Engineer: The target is a BglB-family transcriptional antiterminator from Gammaproteobacteria, and the binder is an antibody Fv.
Target sequence: MPTHFRVVDKPMDQQTLFAELCQQLLEEGFVDAEFHASVVEREAIVSTMLGDGIALPHSLGLLAKKTVVYTVIAPQGIAWGDETAHLIFLLAISKREYEEAMAIYDIFVTFLRERAMSRLAATRSFDEFKTVAMECVSRF
Starting design, VH (H:) and VL (L:): VH: QVQLVQSGAEVKKPGASVKVSCKASGYTFGFYFYSWVRQAPGQGLEWMGWILGYNGRSNYAQKLQGRVTMTTDTSTSTAYMELRSLRSDDTAVYYCARSGFIDLFELHLWGRGTLVTVSS VL: DIQMTQSPSSVSASVGDRVTITCRASQGISDSVAWYQQKPGKAPKLLIYASDVLKSGVPSRFSGSGSGTDFTLTISSLQPEDFATYYCQQDVGNDITFGGGTKVEIK

A model of the two together, with the target as the first chain:
């Protein structure tokens, strides 16, 4: 997952973030062309901000051809409605893998219960992120 | 273990209000949508609206706008639906149902239902 | 609102028969359809989502198909426990809409 991990250490807005991540996933064959617009549409229905600077953007429906989670750490923050996101997980979920991929959802629930999001948002490399995430999960 | 437990049956007169509860157990309440779906005797399923557990944001069925209010109480892991100005055709079994944060409308967990009877 | 027109309203069939239930959306909804089974006195149970994905634990005799506006639920060999009412549901947009239901009676 190192190719789906990014630290954005400069000003950036949500529109540009969605465009860049969705274009990469399109080029890699994880999604089709309608995915980007669907992510924008889904965000407009109800914000995917969970609180504490954490957002889980995703498409309406299960539009991915292959499942992937794109992790973004934004130390300067990205405006997300009336709030600011510092840890962003773009979820591209394939309908063929949905029930198997529900483990991703359980990991996020674990992170919130363990209040791990601030520590994860403080990491600056994939290896550092993976270490902190593994520590949070291993407590169960 | 993972379940939605609804409040008990109610009998109401026309013009009254009813508030039905739906208590979640066995999982973290806030990361799900909770839909309310009703079914009049011998009739089909009618969606009433959804509410998001963590922030209370809701969307109501157009025909019920103005008569329905959905709320949550995260401290008790409970979703509520209140229907006002009751009429006899509001007699139904009222279900709460959960969908995931990722797929808003796949209702994979249901309560057992609450019968609300509206009669003179 | 997207209307879901479900047919037939009822069917009487024998054990072992193939049963097909159809649902038509008033506008294109891609594959955003779910199917539910409801037995008398019970809450609905999800069978199929995303038009053709079988929920875990549901018998393989159930299958779904369709995209766009026309969707089907098929029971390949009807069993006695399949006596129930079946509902389609659109799961796109802000609102949820159910079909009118199909009652399957075992004869």
């Amino acid at each position: 997952m190192p190719t789906h991990f990014r630290v954005v250490d400069k000003p950036m807005d949500q529109q540009t973030l969605f465009a860049e991540l969705c274009q990469q996933l399109l080029e890699e064959g994880f999604v089709d062309a309608e995915f980007h617009a669907s992510v924008v549409e889904r965000e407009a229905i109800v914000s995917t901000m969970l609180g504490d600077g954490i957002a889980l953007p995703h498409s309406l429906g299960l539009l991915a051809k292959k499942t992937v989670v794109y992790t973004v750490i934004a130390p300067q923050g990205i405006a997300w409605g009336d709030e600011t996101a510092h840890l962003i997980f773009l979820l591209a979920i394939s309908k063929r893998e949905y029930e198997e991929a529900m483990a991703i959802y359980d990991i996020f629930v674990t992170f919130l219960r363990e209040r791990a999001m601030s520590r994860l948002a403080a990491t600056r490399s994939f290896d550092e992120f993976k270490t902190v995430a593994m520590e949070c999960v291993s407590r169960f | 273990q993972v379940q939605l437990v609804q409040s008990g049956a109610e009998v109401k007169k026309p013009g009254a209000s009813v508030k039905v509860s739906c208590k979640a157990s066995g999982y973290t309440f806030g990361f799900y949508f909770y839909s309310w779906v009703r079914q009049a005797p011998g009739q089909g399923l009618e969606w009433m609206g959804w509410i998001l557990g963590y922030n209370g944001r809701s969307n109501y069925a157009q025909k019920l706008q103005g008569r329905v209010t959905m709320t949550t109480d995260t401290s008790t892991s409970t979703a509520y639906m209140e229907l006002r100005s009751l009429r006899s055709d509001d007699t139904a079994v009222y279900y709460c149902a959960r969908s995931g944060f990722i797929d808003l409308f796949e209702l994979h967990l249901w309560g057992r239902g609450t019968l609300v009877t509206v009669s003179s | 609102d997207i209307q879901m027109t479900q047919s037939p309203s009822s069917v009487s069939a024998s054990v072992g028969d193939r049963v097909t239930i159809t649902c038509r959306a008033s506008q294109g909804i891609s594959d955003s359809v779910a199917w539910y089974q409801q037995k008398p006195g019970k809450a609905p149970k999800l069978l199929i989502y995303a038009s053709d994905v079988l929920k875990s634990g549901v018998p393989s005799r159930f299958s779904g198909s369709g995209s766009g506006t026309d969707f089907t639920l098929t029971i390949s060999s009807l069993q006695p426990e399949d006596f129930a009412t079946y509902y389609c549901q659109q799961d796109v947009g802000n609102d949820i809409t159910f079909g009118g239901g199909t009652k399957v009676e075992i004869k």
The structures here are computed, and each effect reported is judged from a structure prediction model's score for the interface, not measured.

Engineer: Numbering runs sequentially along each chain. What do H:Phe31 to Val, in CDR-H1, and H:Tyr54 to Gln, in CDR-H2, do together?

Analyst: This design is expected to reduce affinity, so the starting design remains the running best. H:Phe31 lies against the target's Leu50, Tyr105, Val109 and Leu112, and its backbone hydrogen-bonds to Tyr105. Val keeps only Tyr105 and Val109, without that bond. H:Tyr54 touches the target's Met49 and Leu50 and bonds to the Met49 backbone; Gln reaches only Leu112. Lost hydrophobic contact is a likely reason, but the two substitutions can't be separated.

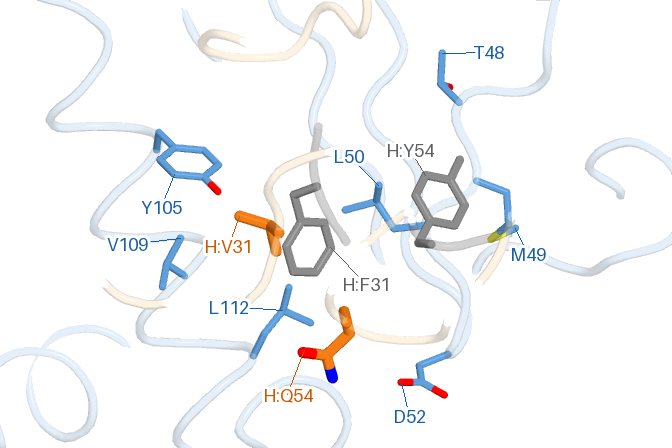
H:Phe31 to Val and H:Tyr54 to Gln near target Leu50, Tyr105, Val109 and Leu112, with old side chains gray, new ones orange and target residues blue. These views use one predicted model apiece and draw its polar contacts as dashes; a bond that most other predictions lack is treated as absent in the text.

Engineer: Next, H:Asn55 to Thr in CDR-H2 and L:Asp31 to Leu in CDR-L1?

Analyst: Affinity is expected to be reduced severely, and the running best stands. H:Asn55 has no lasting contact to lose, while L:Asp31 forms a salt bridge with the target's Lys95, which Leu can't do. That lost charge pairing may matter, but the model settles on no reliable binding arrangement, so there are no new contacts to check it against.

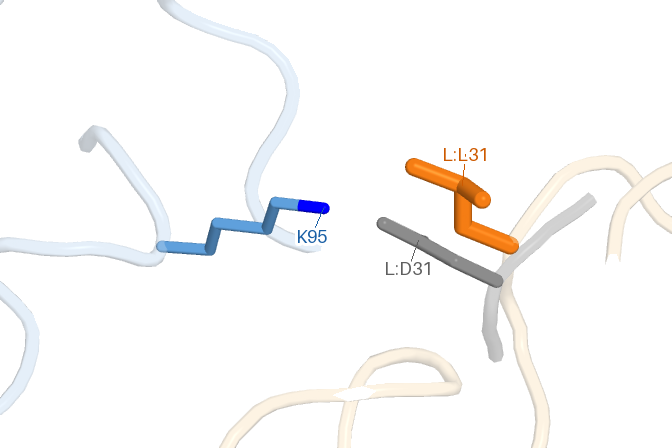
L:Asp31 to Leu beside target Lys95.

Engineer: What about two CDR-H2 substitutions, H:Tyr54 to Glu and H:Arg57 to Lys?

Analyst: This design is expected to leave affinity about unchanged, so neither substitution is kept. Glu54 only grazes the target's Leu50, losing Tyr's contact with Met49 and its bond to that residue's backbone. Lys57 still rests on the target's Val46, as Arg does. Elsewhere H:Tyr32 gains a hydrogen bond to the target's Asp106, which may help offset the loss.

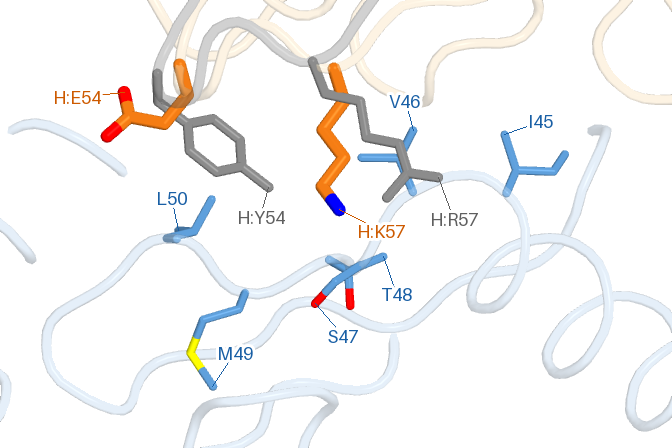
H:Tyr54 to Glu and H:Arg57 to Lys near target Val46, Met49 and Leu50.

Engineer: Now H:Gly100 to Ser in CDR-H3, with L:Ser32 to Glu in CDR-L1?

Analyst: Together they are expected to enhance affinity, and both are carried forward in a new running best. Neither original residue has a steady contact. Ser100 hydrogen-bonds to the target's Tyr98 and touches Met102, while Glu32 lightly brushes Gly61, Leu62 and Leu63. H:Trp50 also gains contact with the target's Ile45. A plausible reason is the polar group Ser offers Tyr98 and Gly lacks, though no design tests it alone.

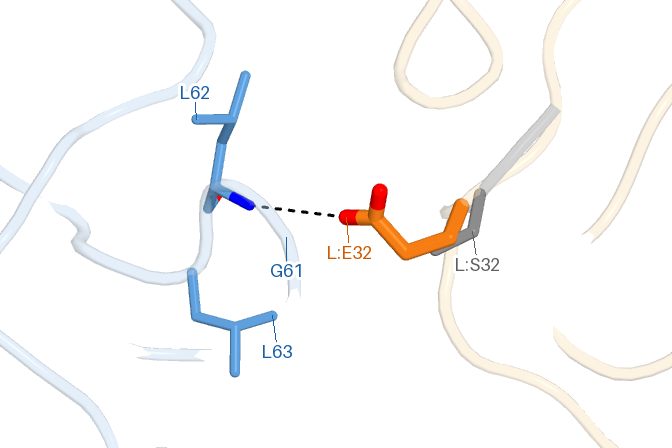
L:Ser32 to Glu near target Gly61, Leu62 and Leu63.

Engineer: On that background, H:Asp103 to Ala in CDR-H3 and L:Val33 to Leu in CDR-L1?

Analyst: No clear change in affinity is expected, and the running best keeps Asp103 and Val33. H:Asp103 touches the target's Leu62 and Tyr98; Ala keeps only Tyr98. L:Val33 has no steady contact, and neither does Leu. Asp103 makes no salt bridge here, so its charge probably contributes little.

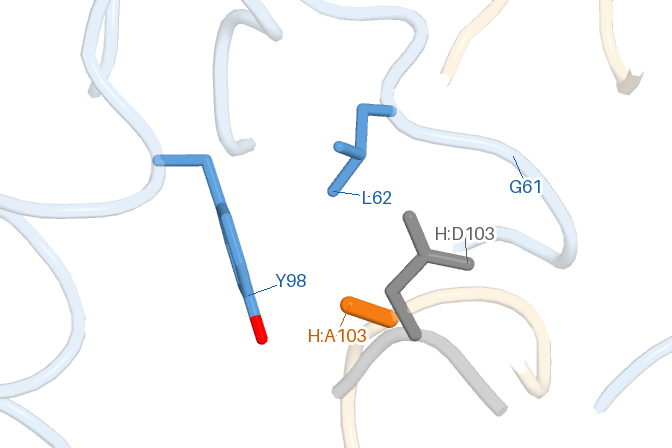
H:Asp103 to Ala near target Gly61, Leu62 and Tyr98.

Engineer: And H:Ile102 to Leu in CDR-H3 with L:Asn94 to Asp in CDR-L3?

Analyst: Affinity is again expected to stay about level, so the running best is unchanged. Ile102 touches the target's Leu91 and Tyr105. Leu gives up Leu91 but meets His58 and Ile93, a reasonable exchange between hydrophobic side chains of equal size. At position 94, Asp keeps Asn's contact with the target's Ile45.

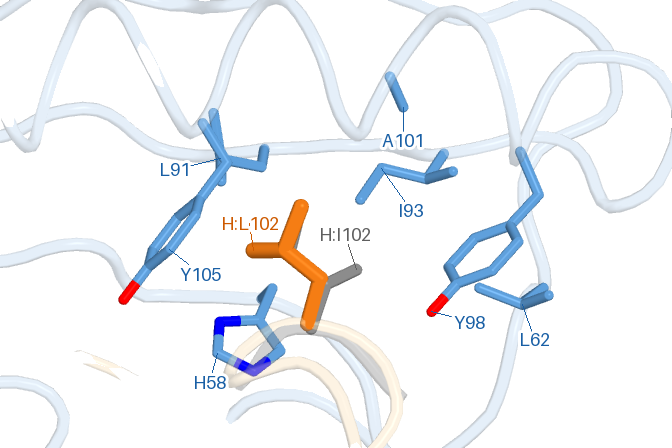
H:Ile102 to Leu near target His58, Leu91, Ile93 and Tyr105.

Engineer: What if H:Ile102 becomes Val instead, alongside L:Asp52 to Thr in CDR-L2?

Analyst: That design is expected to reduce affinity by a large margin, and it is set aside. L:Asp52 forms salt bridges with the target's Lys95 and Arg96, and uncharged Thr can't replace them. This is a plausible cause, but Val102 is also smaller than Ile, and without a reliable predicted arrangement the contacts can't say which matters.

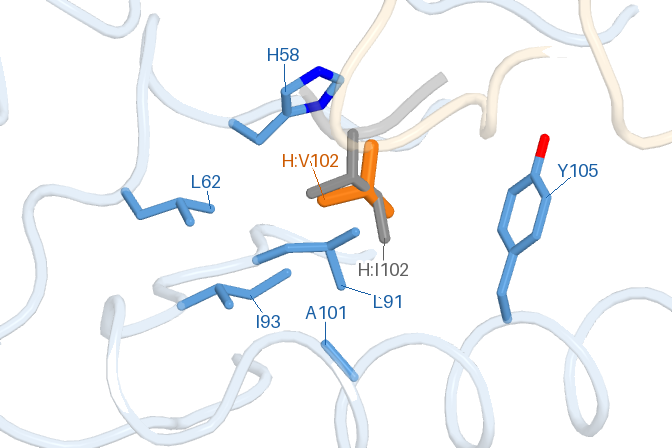
H:Ile102 to Val near target Leu91, Ile93 and Tyr105.

Engineer: Consider H:Glu106 to Ile in CDR-H3, again with L:Asn94 to Asp.

Analyst: The pair is expected to enhance affinity, and both join the running best. Glu106 touches the target's Tyr98 and hydrogen-bonds to it; Ile keeps the touch and loses the bond. Asp94 stays against the target's Ile45. Meanwhile H:Tyr32 gains contact with the target's Met102 and a hydrogen bond to Asp106. Ile may simply suit the Tyr98 ring better than a charged side chain, but the credit remains shared.

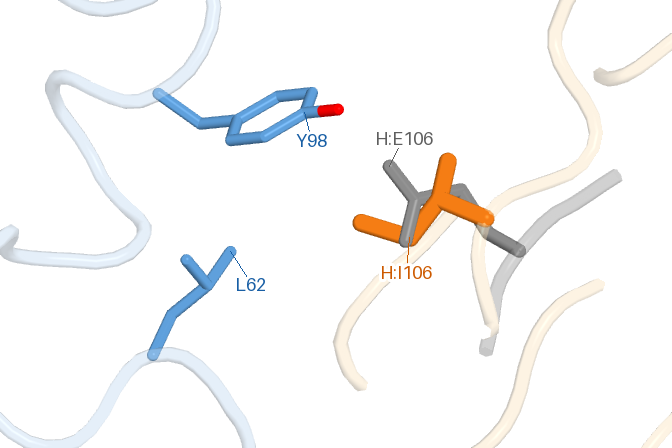
H:Glu106 to Ile near target Leu62 and Tyr98.

Engineer: Back to CDR-H1: H:Phe31 to Asp, plus H:His108 to Phe in CDR-H3?

Analyst: A large reduction in affinity is expected, and the running best holds. Asp31 keeps the backbone bond to the target's Tyr105 and the contacts with Tyr105 and Val109, but loses Leu50 and Leu112. Phe108 gains firm contact with the target's Tyr98, Glu99 and Met102, where His makes only slight contact, and this doesn't rescue the design. A charged side chain is probably a poor match for the leucines that Phe31 covers.

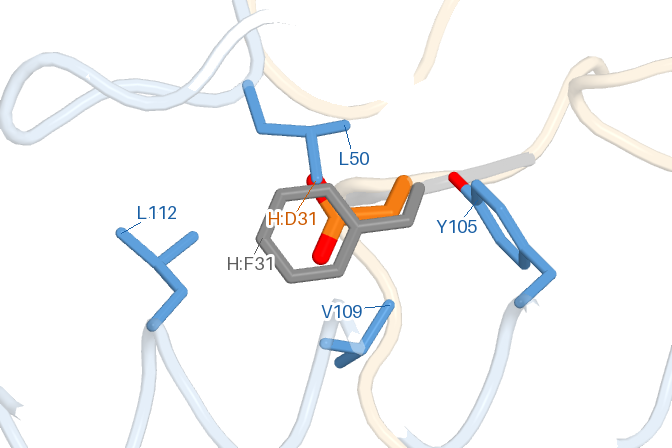
H:Phe31 to Asp near target Leu50, Tyr105, Val109 and Leu112.

Engineer: How do H:Tyr32 to Asn in CDR-H1 and H:Phe101 to Leu in CDR-H3 fare?

Analyst: Badly: the design is expected to reduce affinity strongly, and neither is kept. Tyr32 contacts the target's Met102 and Tyr105 and hydrogen-bonds to Asp106, while Asn only skims Tyr105. Phe101 touches the target's Thr48, Leu50, Leu56, His58 and Tyr105; Leu holds just Leu50 and Tyr105. Residue 101's backbone bond to the target's His58 survives, but its bond to Arg42 doesn't. Both new side chains are smaller and lack an aromatic ring, which probably leaves the surface less well covered.

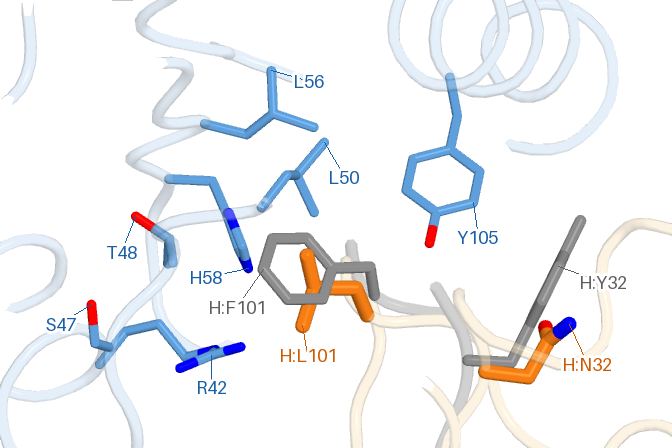
H:Tyr32 to Asn and H:Phe101 to Leu near target Arg42, Leu50, His58 and Tyr105.

Engineer: Then a larger aromatic, H:Tyr32 to Trp, with L:Tyr49 to Leu in the light-chain framework?

Analyst: This too is expected to reduce affinity greatly, so both tyrosines stay. Trp32 keeps the target's Met102 but loses Tyr105 and the hydrogen bond to Asp106. Leu49 keeps the target's Tyr98 and loses Leu62. Trp's added bulk seemingly doesn't make up for the missing hydrogen bond, although the change at L:Tyr49 may share the blame.

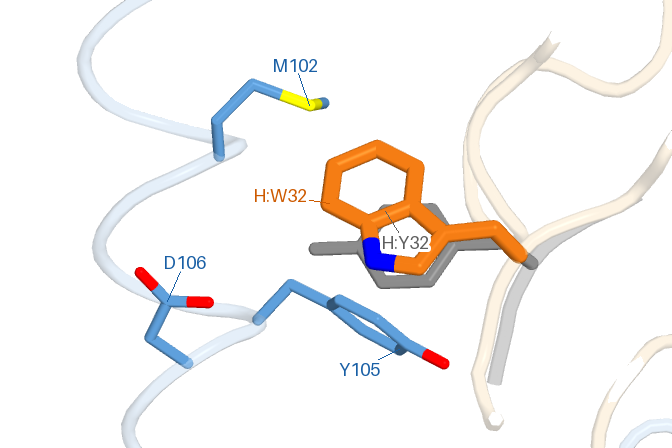
H:Tyr32 to Trp near target Met102, Tyr105 and Asp106.

Engineer: In CDR-L2, what about L:Asp52 to Leu with L:Leu54 to Gly?

Analyst: Affinity is expected to fall sharply, leaving the running best in place. Leu52 touches the target's Tyr98 but gives up the salt bridges with Lys95 and Arg96. L:Leu54 merely grazes the target's Glu99, and Gly makes no steady contact. Losing a negative charge opposite two positive ones is the likelier reason, though the pair isn't separated. New hydrogen bonds from H:Asp103 and H:His108 to the target's Tyr98 don't compensate.

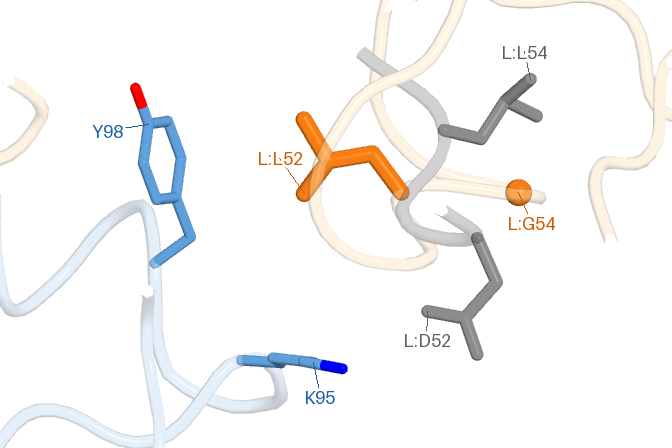
L:Asp52 to Leu and L:Leu54 to Gly near target Lys95 and Tyr98, with the old binder laid onto the new pose.

Engineer: Try both CDR-H1 positions at once: H:Phe31 to Asn and H:Tyr32 to Trp.

Analyst: The combination is expected to reduce affinity, and the running best keeps Phe31 and Tyr32. Asn31 retains the backbone bond to the target's Tyr105 and contact with Tyr105 and Val109, but not Leu50 or Leu112. Trp32 again holds Met102 and loses Tyr105 and the bond to Asp106. Less hydrophobic cover and one fewer hydrogen bond fit the result, in unknown proportion.

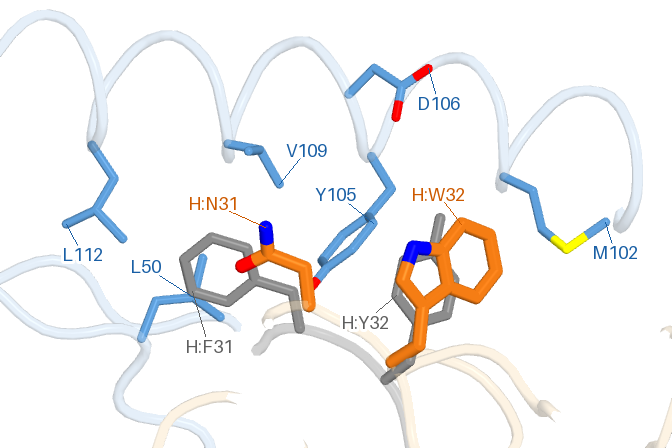
H:Phe31 to Asn and H:Tyr32 to Trp near target Leu50, Met102, Tyr105 and Asp106.

Engineer: Now H:Leu52 to Phe in CDR-H2 and H:Leu104 to Met in CDR-H3?

Analyst: This design is expected to enhance affinity and becomes the running best with both substitutions. Phe52 stays on the target's Val46, as Leu does. Leu104 has no steady contact, whereas Met reaches the target's Ile45 and Leu60, so added hydrophobic contact is a fair inference. L:Tyr49 also gains a hydrogen bond to the target's Glu99, while the salt bridge from L:Asp31 to Lys95 disappears.

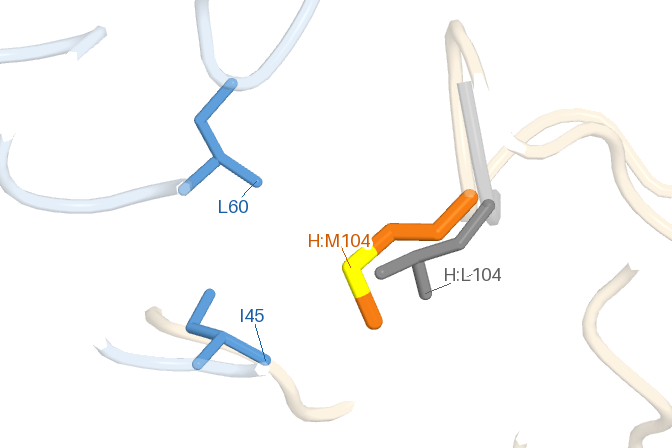
H:Leu104 to Met near target Ile45 and Leu60.

Engineer: With those in place, H:Phe29 to Asp in CDR-H1 and H:Ile102 to Leu once more?

Analyst: The expected effect is reduced affinity, and neither is adopted. Phe29 has no steady contact, yet Asp hydrogen-bonds to the target's Tyr105 and touches Val109. Leu102 gains the target's His58, Ala101 and Tyr105 but loses Leu91 and Tyr98. H:Thr28 loses its backbone bond to the target's Asp106. With gains and losses this mixed, the contacts don't clearly explain the result.

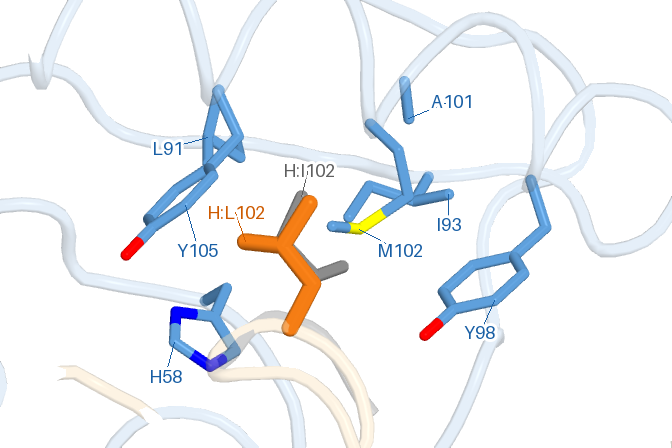
H:Ile102 to Leu near target His58, Leu91, Tyr98 and Tyr105.

Engineer: And in the light chain, L:Ser56 to Asn in CDR-L2 with L:Gly93 to Leu in CDR-L3?

Analyst: Affinity is expected to hold about steady, so the running best is retained. Asn56 preserves both of Ser's hydrogen bonds to the target's Glu99, backbone and side chain, and adds some contact. Leu93 makes only faint contact with the target's Glu41 and Leu60, little more than Gly. The main polar link is the same before and after, which fits a flat result.

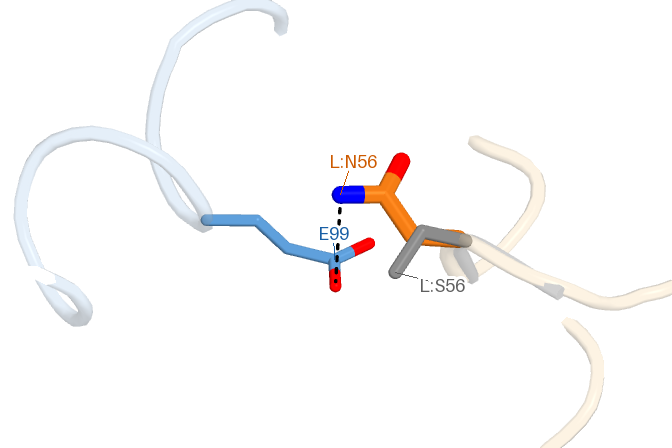
L:Ser56 to Asn beside target Glu99.

Engineer: Which design ends up best?

Analyst: The one carrying H:Leu52 to Phe, H:Gly100 to Ser, H:Leu104 to Met, H:Glu106 to Ile, L:Ser32 to Glu and L:Asn94 to Asp. It is expected to enhance affinity greatly over the starting design, and its modelled interface is confident.
Final design, VH and VL: VH: QVQLVQSGAEVKKPGASVKVSCKASGYTFGFYFYSWVRQAPGQGLEWMGWIFGYNGRSNYAQKLQGRVTMTTDTSTSTAYMELRSLRSDDTAVYYCARSSFIDMFILHLWGRGTLVTVSS VL: DIQMTQSPSSVSASVGDRVTITCRASQGISDEVAWYQQKPGKAPKLLIYASDVLKSGVPSRFSGSGSGTDFTLTISSLQPEDFATYYCQQDVGDDITFGGGTKVEIK

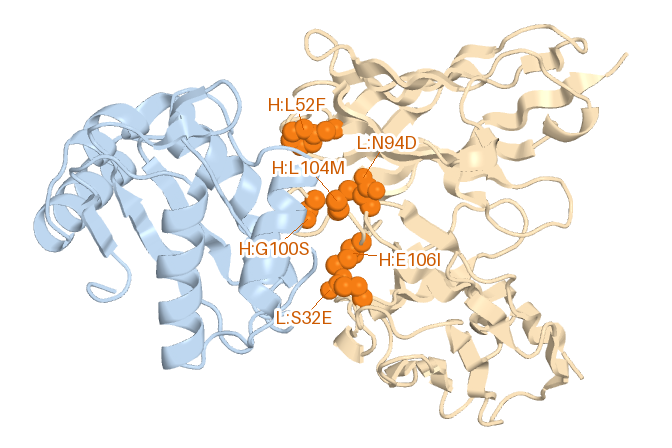
The whole final complex, target pale blue and binder pale orange, with side chains that differ from the start as orange spheres.

Engineer: What does this target want from a binder?

Analyst: The predictions favor a large aromatic at H:31, where Phe covers Leu50, Tyr105 and Val109 of the target; Val, Asp and Asn all appear in weaker designs. They favor Tyr at H:32, which pairs an aromatic ring with a hydrogen bond to the target's Asp106; Asn and Trp both lose that bond. Phe at H:101 fills the surface around the target's Leu50, Leu56 and His58, though Leu is tested there only beside a change at H:32.

Around the target's Tyr98, Ser at H:100 and Ile at H:106 look favorable, as does Met at H:104 against Ile45 and Leu60, each with the doubt that it arrives with a partner. H:102 is best left as Ile: Leu is neutral in one pair and worse in another.

On the light chain, the predictions favor an acid at L:52, facing the target's Lys95 and Arg96. Both designs without it fall far, though each carries a second change. A small polar residue at L:56, Ser or Asn, keeps the link to Glu99. H:54, H:57 and H:103 seem more forgiving.

What to avoid, then, is putting charge or small side chains on the hydrophobic patch under H:31, giving up the hydrogen bond at H:32, or removing the negative charge at L:52.